# Fitting a Nanobody to a Bacterial Hydrolase

A histidine sits in a loop of the bacterial UPF0173 metal-dependent hydrolase A2287_00770, in a site it shares with other histidines, several acidic side chains and some hydrophobic ones. This site is the target for a ranked series of nanobody variants. Every structure and outcome below is computed from a structural model, plausible but unverified by measurement.

Target sequence: MTVEIKYLGHSAFLIIHNDHSILIDPFLVNSPISVNELNVQDILLTHAHGDHLGDSIEISKEKNATITAIFELANYCSSQGVNANGVNLGGKVPFSWGYAYWLPASHSSSTPEGNYGGSPASILLNIKGVSIYHAGDTGLHYDLKMIGEVYKPDIALLPIGSYYTMGINEAVIAAKWLGSSKVIPIHYNTFPIIQANPEEFKAKIESETKSNCIILKPGELYSV

Starting nanobody: QVQLQESGGGLVQPGGSLRLSCAASGGTLTASRMSWVRQAPGEGREWVSSIGWYSGKTFYADSVKGRFTIARDNVKNTLYLLMDSLKSDDTAVYYCAKEVFLETHPIVDHWGQGTQVTVSS

This is the structural model for those sequences.
């Protein structure tokens, strides 16, 4: 059976294998996918900024999905009346479908109200032997090289929008260090200040790295 | 896509009250901060009040604090502005706005069409 990676827009993904569905950073503003269409058991959050926390609390209530996030963000979600599990960086977290790690990211994290959100994170998840690395929001940092060497993710989801995150040139370096066979650009062209040409990123990835770049439109999926 | 439609404006005498409504359809408000913004003739837009849809936390401009109340109804997907002790300076077109966040920075995602409030004796 295949693992399906569905891009929902911005940094939001739905990862599907059989009856397991995992939602990451579900900011669904202007997504072609609505909350009513989702079948989800787990919500994973990279950090607390509003464009990542997104619709998580509503989805958790409606679908009875469990939120897992860095401790302070998980506590924030629990205070809103949903089931949340707090984790921290570097530990292996078991799930029925496999496991995940919350790993370093070079960013900040606060809720839309301005409350401390704990460490910003990237997420490596392993679902039925397929490893997917969601970089979250990050600048270029040397832990990306360690992550590539230690965890060897099959697929990397990398921000390219610049300004708040890596731009294209930094993300190409990140892709080299991670060594994933596939990379998917995220966190671009959803707001005026984070514009990037994904075809430029694809060209550089495929000429300068061993990776293939998969450009997804919101609502599209990639099967592994 | 969400659509926002204001109603409840009208002509009122100074000291009077009005309730504005903003009905949202075709989308969700849950990841949003909702705001009222007004524009008097010949002037720029002035922020009036905001409410975080998740938290219910409210914010008011100094010019309306104590006189206006922002509220939400999650079931009806409707934003309200209860305006008391109205002054001639409150005369404006009132817009509701859906804001979303990039990082911690609010950005207006959608504007309503506006509803006229006129306070005159």

Residues are numbered sequentially along each chain, without an antibody numbering scheme. The histidine is target His49, which meets Glu103 of the binder's CDR3 loop. CDR1 lies against target Gly54, Asp55 and Glu58, while CDR2 reaches target Ile57 and Glu113. Each round makes one or more replacements in the incumbent, the best design so far, and compares the variant with it.

## CDR2 beside the helix

Round 1 changes binder tyrosine 54 to glutamine, and the predicted verdict on binding is neutral. The tyrosine rests against Ile57 in a target helix, and glutamine does the same. An aromatic ring appears unnecessary for this contact, but the incumbent stays as it is.

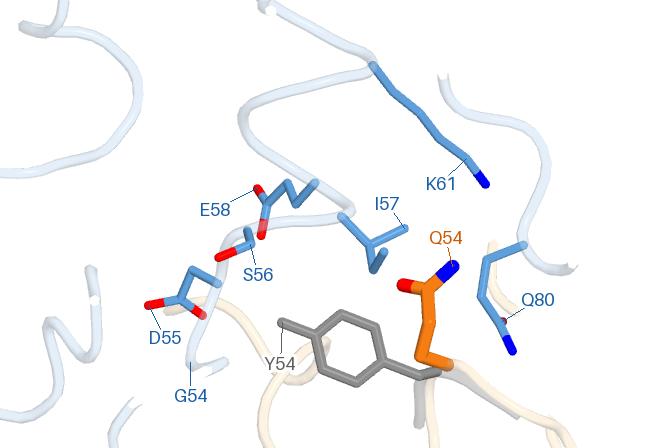
Tyrosine 54 to glutamine near target Ile57, Glu58 and Gln80, with the old side chain gray, the new one orange and target residues blue. These views use one predicted model apiece and draw its polar contacts as dashes; the text counts only contacts that most of the models share.

For the round 2 variant, binder tyrosine 54 to serine, we expect binding on par with the incumbent's. Serine gives up the packing against target Ile57 and only grazes target Gln80. Since this has no evident cost, the packing probably contributes little. Tyr54 remains in the incumbent.

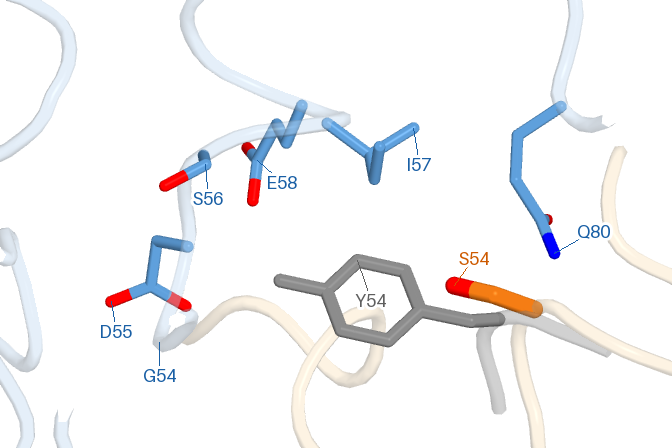
Tyrosine 54 to serine, with target Ile57 and Gln80.

## CDR1 and CDR3 at the acidic surfaces

Round 3 pairs binder threonine 30 to lysine with lysine 98 to valine, and in the model the pair seems to hurt binding. Thr30 hydrogen-bonds to target Asp55 and Glu58, whereas Lys98, at the base of CDR3, has no lasting contact with the target. Lysine might seem a natural partner for those acids, yet the variant cannot be placed reliably and is dropped. Either the lost hydroxyl or a change in the support for CDR3 could be responsible.

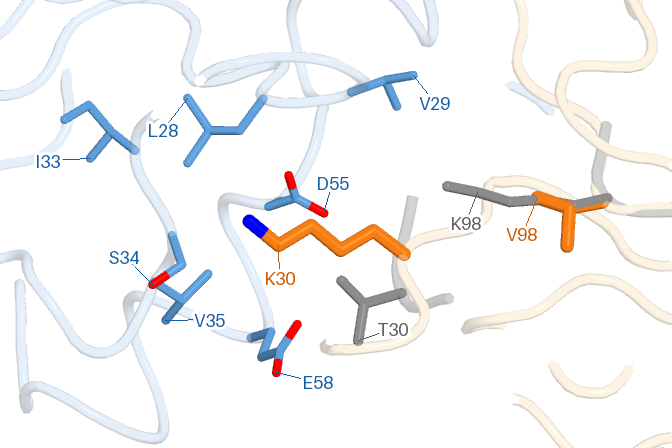
Threonine 30 to lysine and lysine 98 to valine, laid onto the earlier design's pose, with target Val29, Asp55 and Glu58.

Looking at round 4, binder tyrosine 54 to leucine with phenylalanine 101 to methionine, the predicted verdict is unfavorable. In the incumbent, Tyr54 touches target Ile57 and Phe101 lies against target Gly50 and Pro112. The variant has no dependable bound arrangement. Glycine and proline offer surfaces that suit a flat ring, so suspicion falls on the flexible methionine, although neither replacement is tested alone.

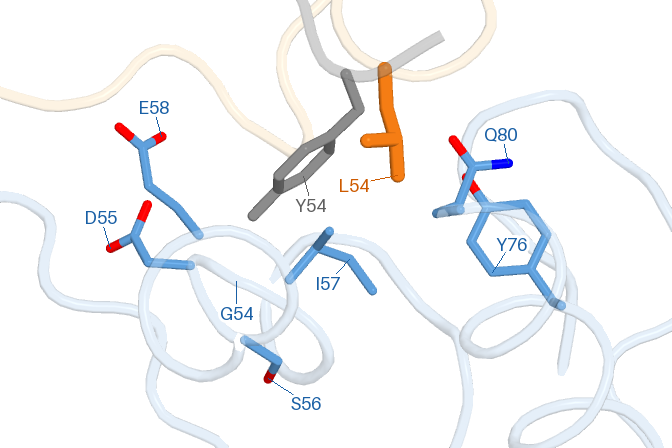
Tyrosine 54 to leucine, with target Ile57, Tyr76 and Gln80.

For binder glutamate 103 to serine, in round 5, we expect binding far weaker than the incumbent's. Glu103 hydrogen-bonds to target His49 and His107, packs against target His49 and Tyr164, and makes backbone hydrogen bonds with target Gly50 and Asp51. With serine, the model finds no convincing placement. The short side chain presumably cannot reach the histidines, whose bonds appear to outweigh any repulsion between glutamate and the nearby target Asp51 and Asp137.

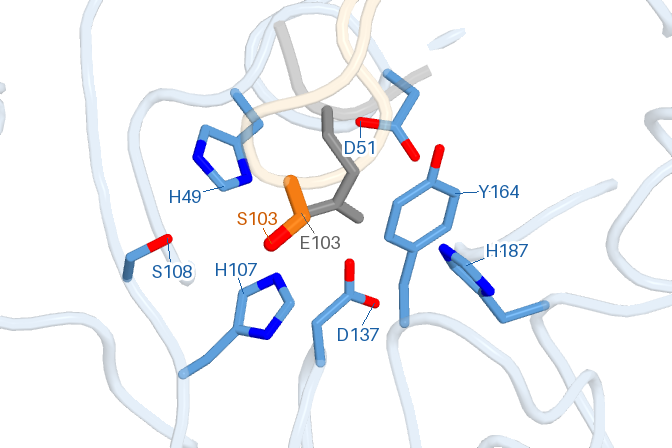
Glutamate 103 to serine, with target His49, Asp51, His107 and Tyr164.

In round 6, binder threonine 30 to glutamate seems to hurt predicted binding severely. The threonine hydroxyl can donate a hydrogen bond to the carboxylates of target Asp55 and Glu58. Glutamate instead brings extra length and a negative charge, which likely explains why the variant settles into no clear position. The starting design is still the incumbent.

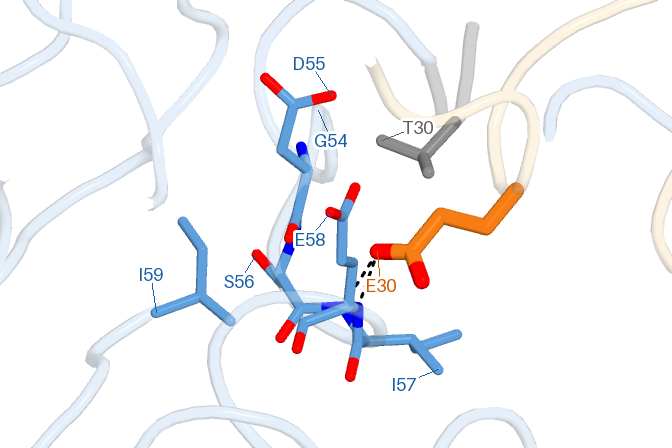
Threonine 30 to glutamate, with target Asp55 and Glu58.

Round 7 combines binder threonine 30 to serine with tyrosine 54 to serine, and the computed verdict is favorable. Ser30 keeps the hydrogen bonds to target Asp55 and Glu58, and now packs against Asp55 as well as Glu58. Ser54 merely brushes target Ile57 and Gln80. Because Ser54 alone is neutral in round 2, the gain plausibly comes from a closer fit of Ser30, either by itself or helped by the smaller residue at 54. Both serines enter the new incumbent.

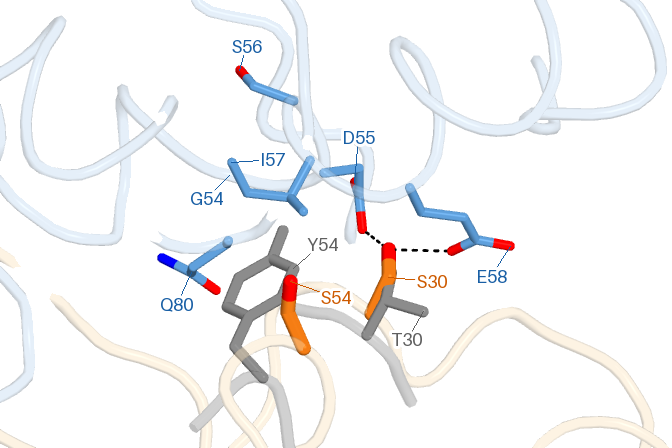
Threonine 30 to serine and tyrosine 54 to serine, with target Asp55, Ile57, Glu58 and Gln80.

For binder serine 30 to glutamate, in round 8, we expect much weaker binding than the incumbent's. The hydroxyl that bonds to target Asp55 and Glu58 is gone, and no trustworthy complex emerges. The agreement with round 6 strengthens the inference that this acidic patch repels another carboxylate.

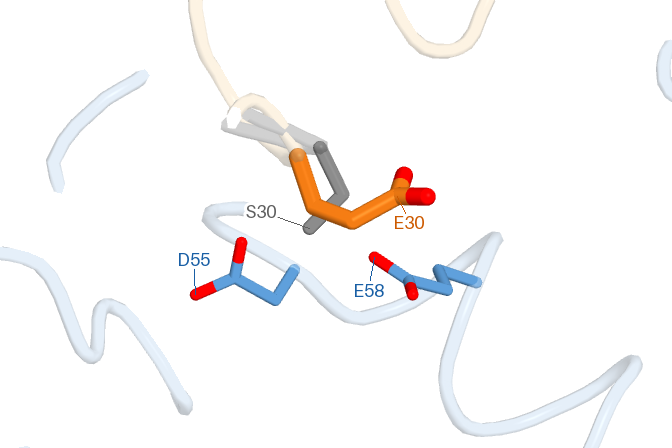
Serine 30 to glutamate, laid onto the earlier design's pose, with target Asp55 and Glu58.

## Packing surfaces around the histidines

In round 9, binder serine 54 to phenylalanine seems to hurt modelled binding. Where serine hardly meets the target, the ring packs against target Ile57 and Glu58, but binder Phe101 loses its contact with target Gly50. A local gain may therefore disturb the fit elsewhere. Bulk alone is an incomplete explanation, since tyrosine and serine rank alike in round 2. Ser54 stays.

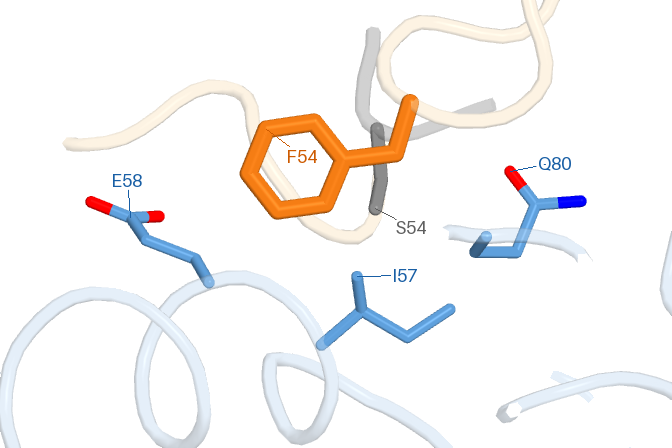
Serine 54 to phenylalanine, with target Ile57, Glu58 and Gln80.

Looking at round 10, binder alanine 31 to asparagine with valine 100 to methionine, the predicted verdict is strongly unfavorable. In the incumbent, Ala31 fits against target Phe27 and Gly54, and its backbone hydrogen-bonds to target Asp55. Val100 sits on a hydrophobic patch formed by target Phe27, Val29 and Phe191. Both replacements are larger and may crowd these adjoining surfaces, but the variant's placement is uncertain and their effects cannot be separated.

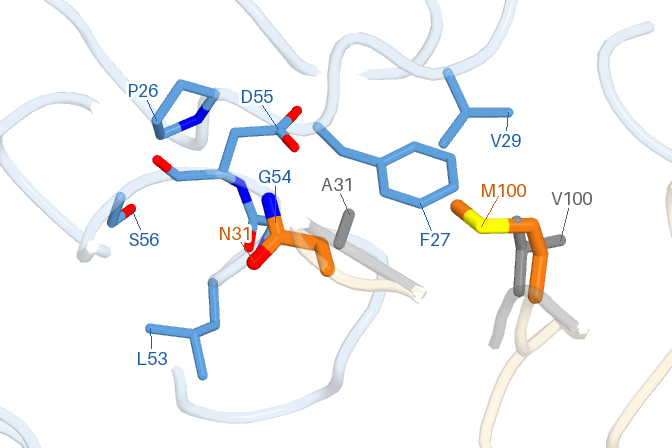
Alanine 31 to asparagine and valine 100 to methionine, laid onto the earlier design's pose, with target Phe27, Val29, Gly54 and Asp55.

For the round 11 variant, binder phenylalanine 101 to asparagine with leucine 102 to isoleucine, we expect binding far below the incumbent's. Phe101 covers target Gly50 and Pro112, and Leu102 lies against target Tyr164 and Phe191. The variant yields no reliable contacts to compare. Asparagine exchanges a broad nonpolar face for a small amide, while isoleucine moves a branch closer to the backbone, and either could spoil the fit of CDR3.

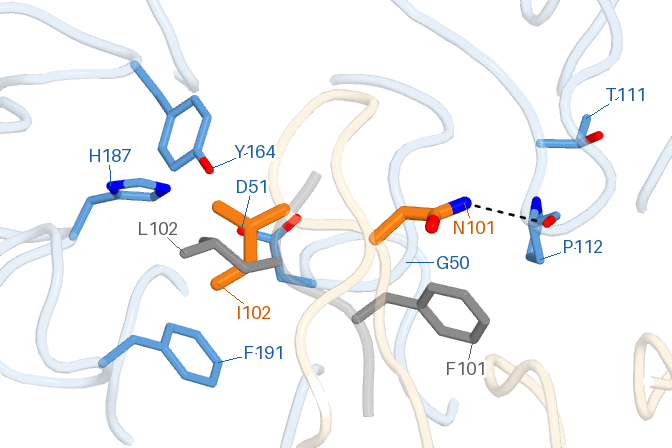
Phenylalanine 101 to asparagine and leucine 102 to isoleucine, with target Gly50, Pro112, Tyr164 and Phe191.

Round 12 changes binder alanine 31 to valine, which appears to weaken binding in the model. Valine still touches target Gly54 but loses the packing against target Phe27 and the backbone hydrogen bond to target Asp55. Binder Phe101 also leaves target Gly50. New packing, by binder Thr28 on target Val35 and Asp55 and by binder Ser55 on target Glu113, does not compensate. These scattered changes suggest that extra bulk at position 31 shifts how the nanobody sits.

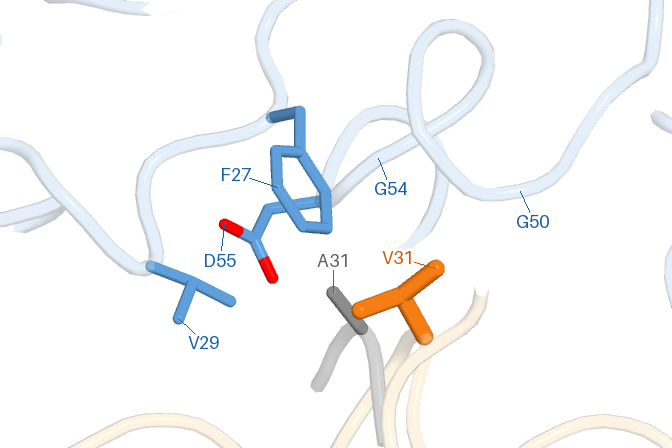
Alanine 31 to valine, with target Phe27, Gly54 and Asp55.

Round 13 joins binder serine 54 to lysine with leucine 102 to phenylalanine, and the computed verdict is strongly unfavorable. Lys54 gains a hydrogen bond to target Gln80. Phe102 keeps leucine's partners, target Tyr164 and Phe191, and extends to target Asp51, His187, Ile193 and Ile194, while binder Phe101 gains a backbone hydrogen bond with Asp51.

Elsewhere, binder Ser30 stops packing against target Glu58, binder Ala31 leaves target Gly54, and binder Ser55 loses its hydrogen bond to target Glu113. One or both larger side chains may pry CDR1 and CDR2 out of place. Added contacts need not make a better interface, and neither replacement is kept.

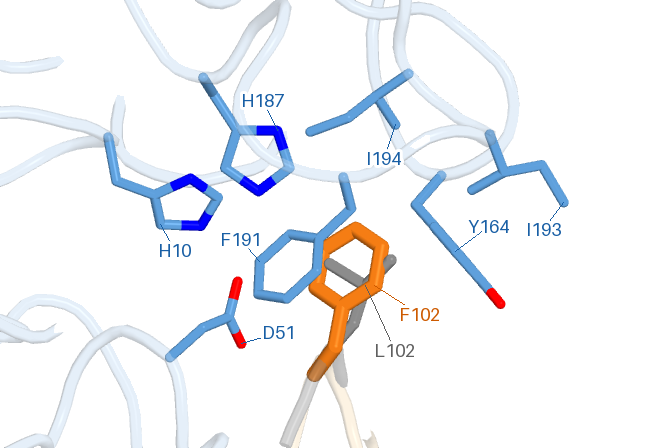
Leucine 102 to phenylalanine, with target Asp51, Tyr164, His187, Phe191, Ile193 and Ile194.

## The target loop from His107 to Glu113

For round 14, binder lysine 57 to isoleucine with threonine 104 to serine, we expect stronger binding than the incumbent's. In CDR2, the new Ile57 packs against target Glu113, as the lysine does before it. In CDR3, Thr104 only skims target His49 and Ser110, whereas Ser104 forms a hydrogen bond to Ser110. Losing the methyl group may let the hydroxyl turn toward its partner, although the gain cannot be assigned to either replacement alone. Both are carried forward.

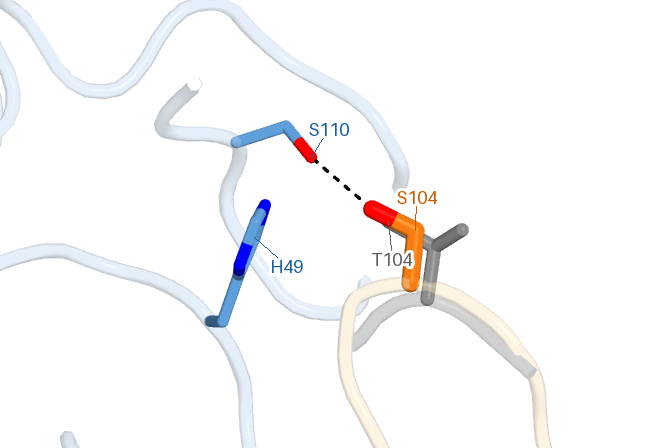
Threonine 104 to serine, with target His49 and Ser110.

In round 15, binder serine 104 to tyrosine seems to damage predicted binding badly. The hydrogen bond to target Ser110 disappears, and tyrosine finds no consistent contact in its place. It also carries a hydroxyl, but at the far end of a rigid ring that is probably too large for this position. The incumbent keeps Ser104.

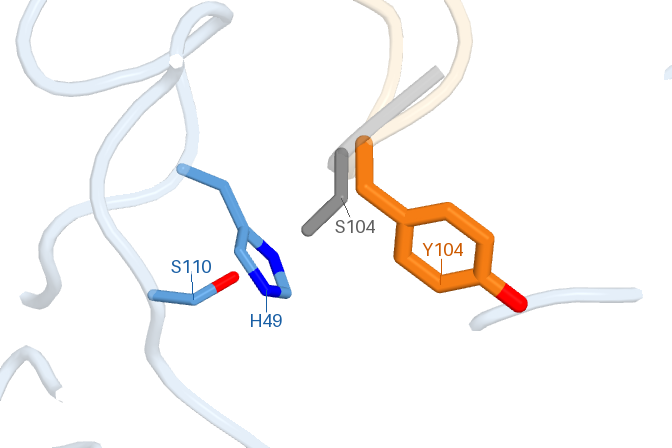
Serine 104 to tyrosine, with target His49 and Ser110.

Looking at round 16, binder glycine 52 to phenylalanine, the predicted verdict is favorable. This CDR2 glycine makes no persistent contact with the target, whereas the ring packs against target Pro112 and Glu113. Binder Ser54 and the backbone of binder Ser55 also gain hydrogen bonds to target Gln80. The ring likely fills vacant space beside the proline and helps seat CDR2. Phe52 joins the incumbent.

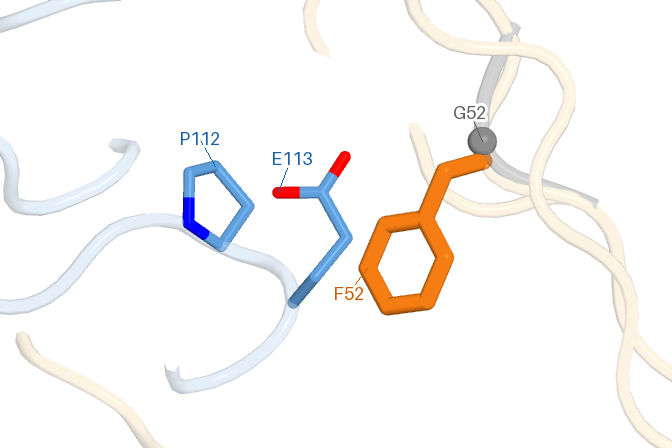
Glycine 52 to phenylalanine, with target Pro112 and Glu113.

For the round 17 variant, binder phenylalanine 52 to threonine with glutamate 103 to arginine, we expect far weaker binding than the incumbent's. Threonine removes the ring that covers target Pro112 and Glu113. Arginine might seem to complement target Asp51 and Asp137, but it is longer than glutamate and cannot accept hydrogen bonds from target His49 and His107. The model gives no credible complex. Rounds 5 and 16 suggest that both losses could matter, and the incumbent stands.

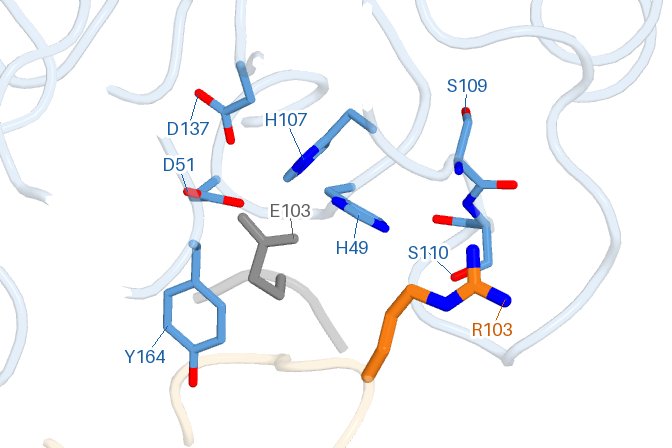
Phenylalanine 52 to threonine and glutamate 103 to arginine, laid onto the earlier design's pose, with target His49, Asp51, His107 and Asp137.

## The whole interface

The best design is the incumbent from round 16. It carries threonine 30 to serine, glycine 52 to phenylalanine, tyrosine 54 to serine, lysine 57 to isoleucine and threonine 104 to serine. It is predicted to bind far better than the start, with moderate confidence in the modelled interface.

Its sequence is: QVQLQESGGGLVQPGGSLRLSCAASGGTLSASRMSWVRQAPGEGREWVSSIFWSSGITFYADSVKGRFTIARDNVKNTLYLLMDSLKSDDTAVYYCAKEVFLESHPIVDHWGQGTQVTVSS

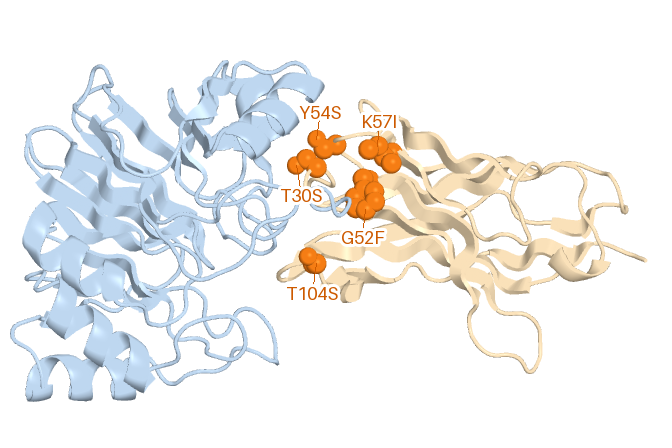
The final complex, with the target pale blue, the binder pale orange and the side chains that differ from the start as orange spheres.

The predictions favor a binder that presents glutamate at position 103 to target His49 and His107, despite the acids nearby. Around it they favor hydrophobic CDR3 residues: Val100 on target Phe27, Val29 and Phe191, Phe101 on target Gly50 and Pro112, and Leu102 on target Tyr164 and Phe191. The evidence for these hydrophobic positions comes only from paired replacements.

In CDR1, the predictions favor a small hydroxyl side chain at 30, facing target Asp55 and Glu58, and a compact alanine at 31. Toward target Ser110 and Pro112, they favor serine at binder position 104 and phenylalanine at 52. Binder position 54 is more tolerant, although serine fares better there than phenylalanine. The changes they advise against are a negative charge at 30, a short side chain at 103, added bulk at 31 or 104, and any replacement that gains local contacts at the cost of the other loops' fit.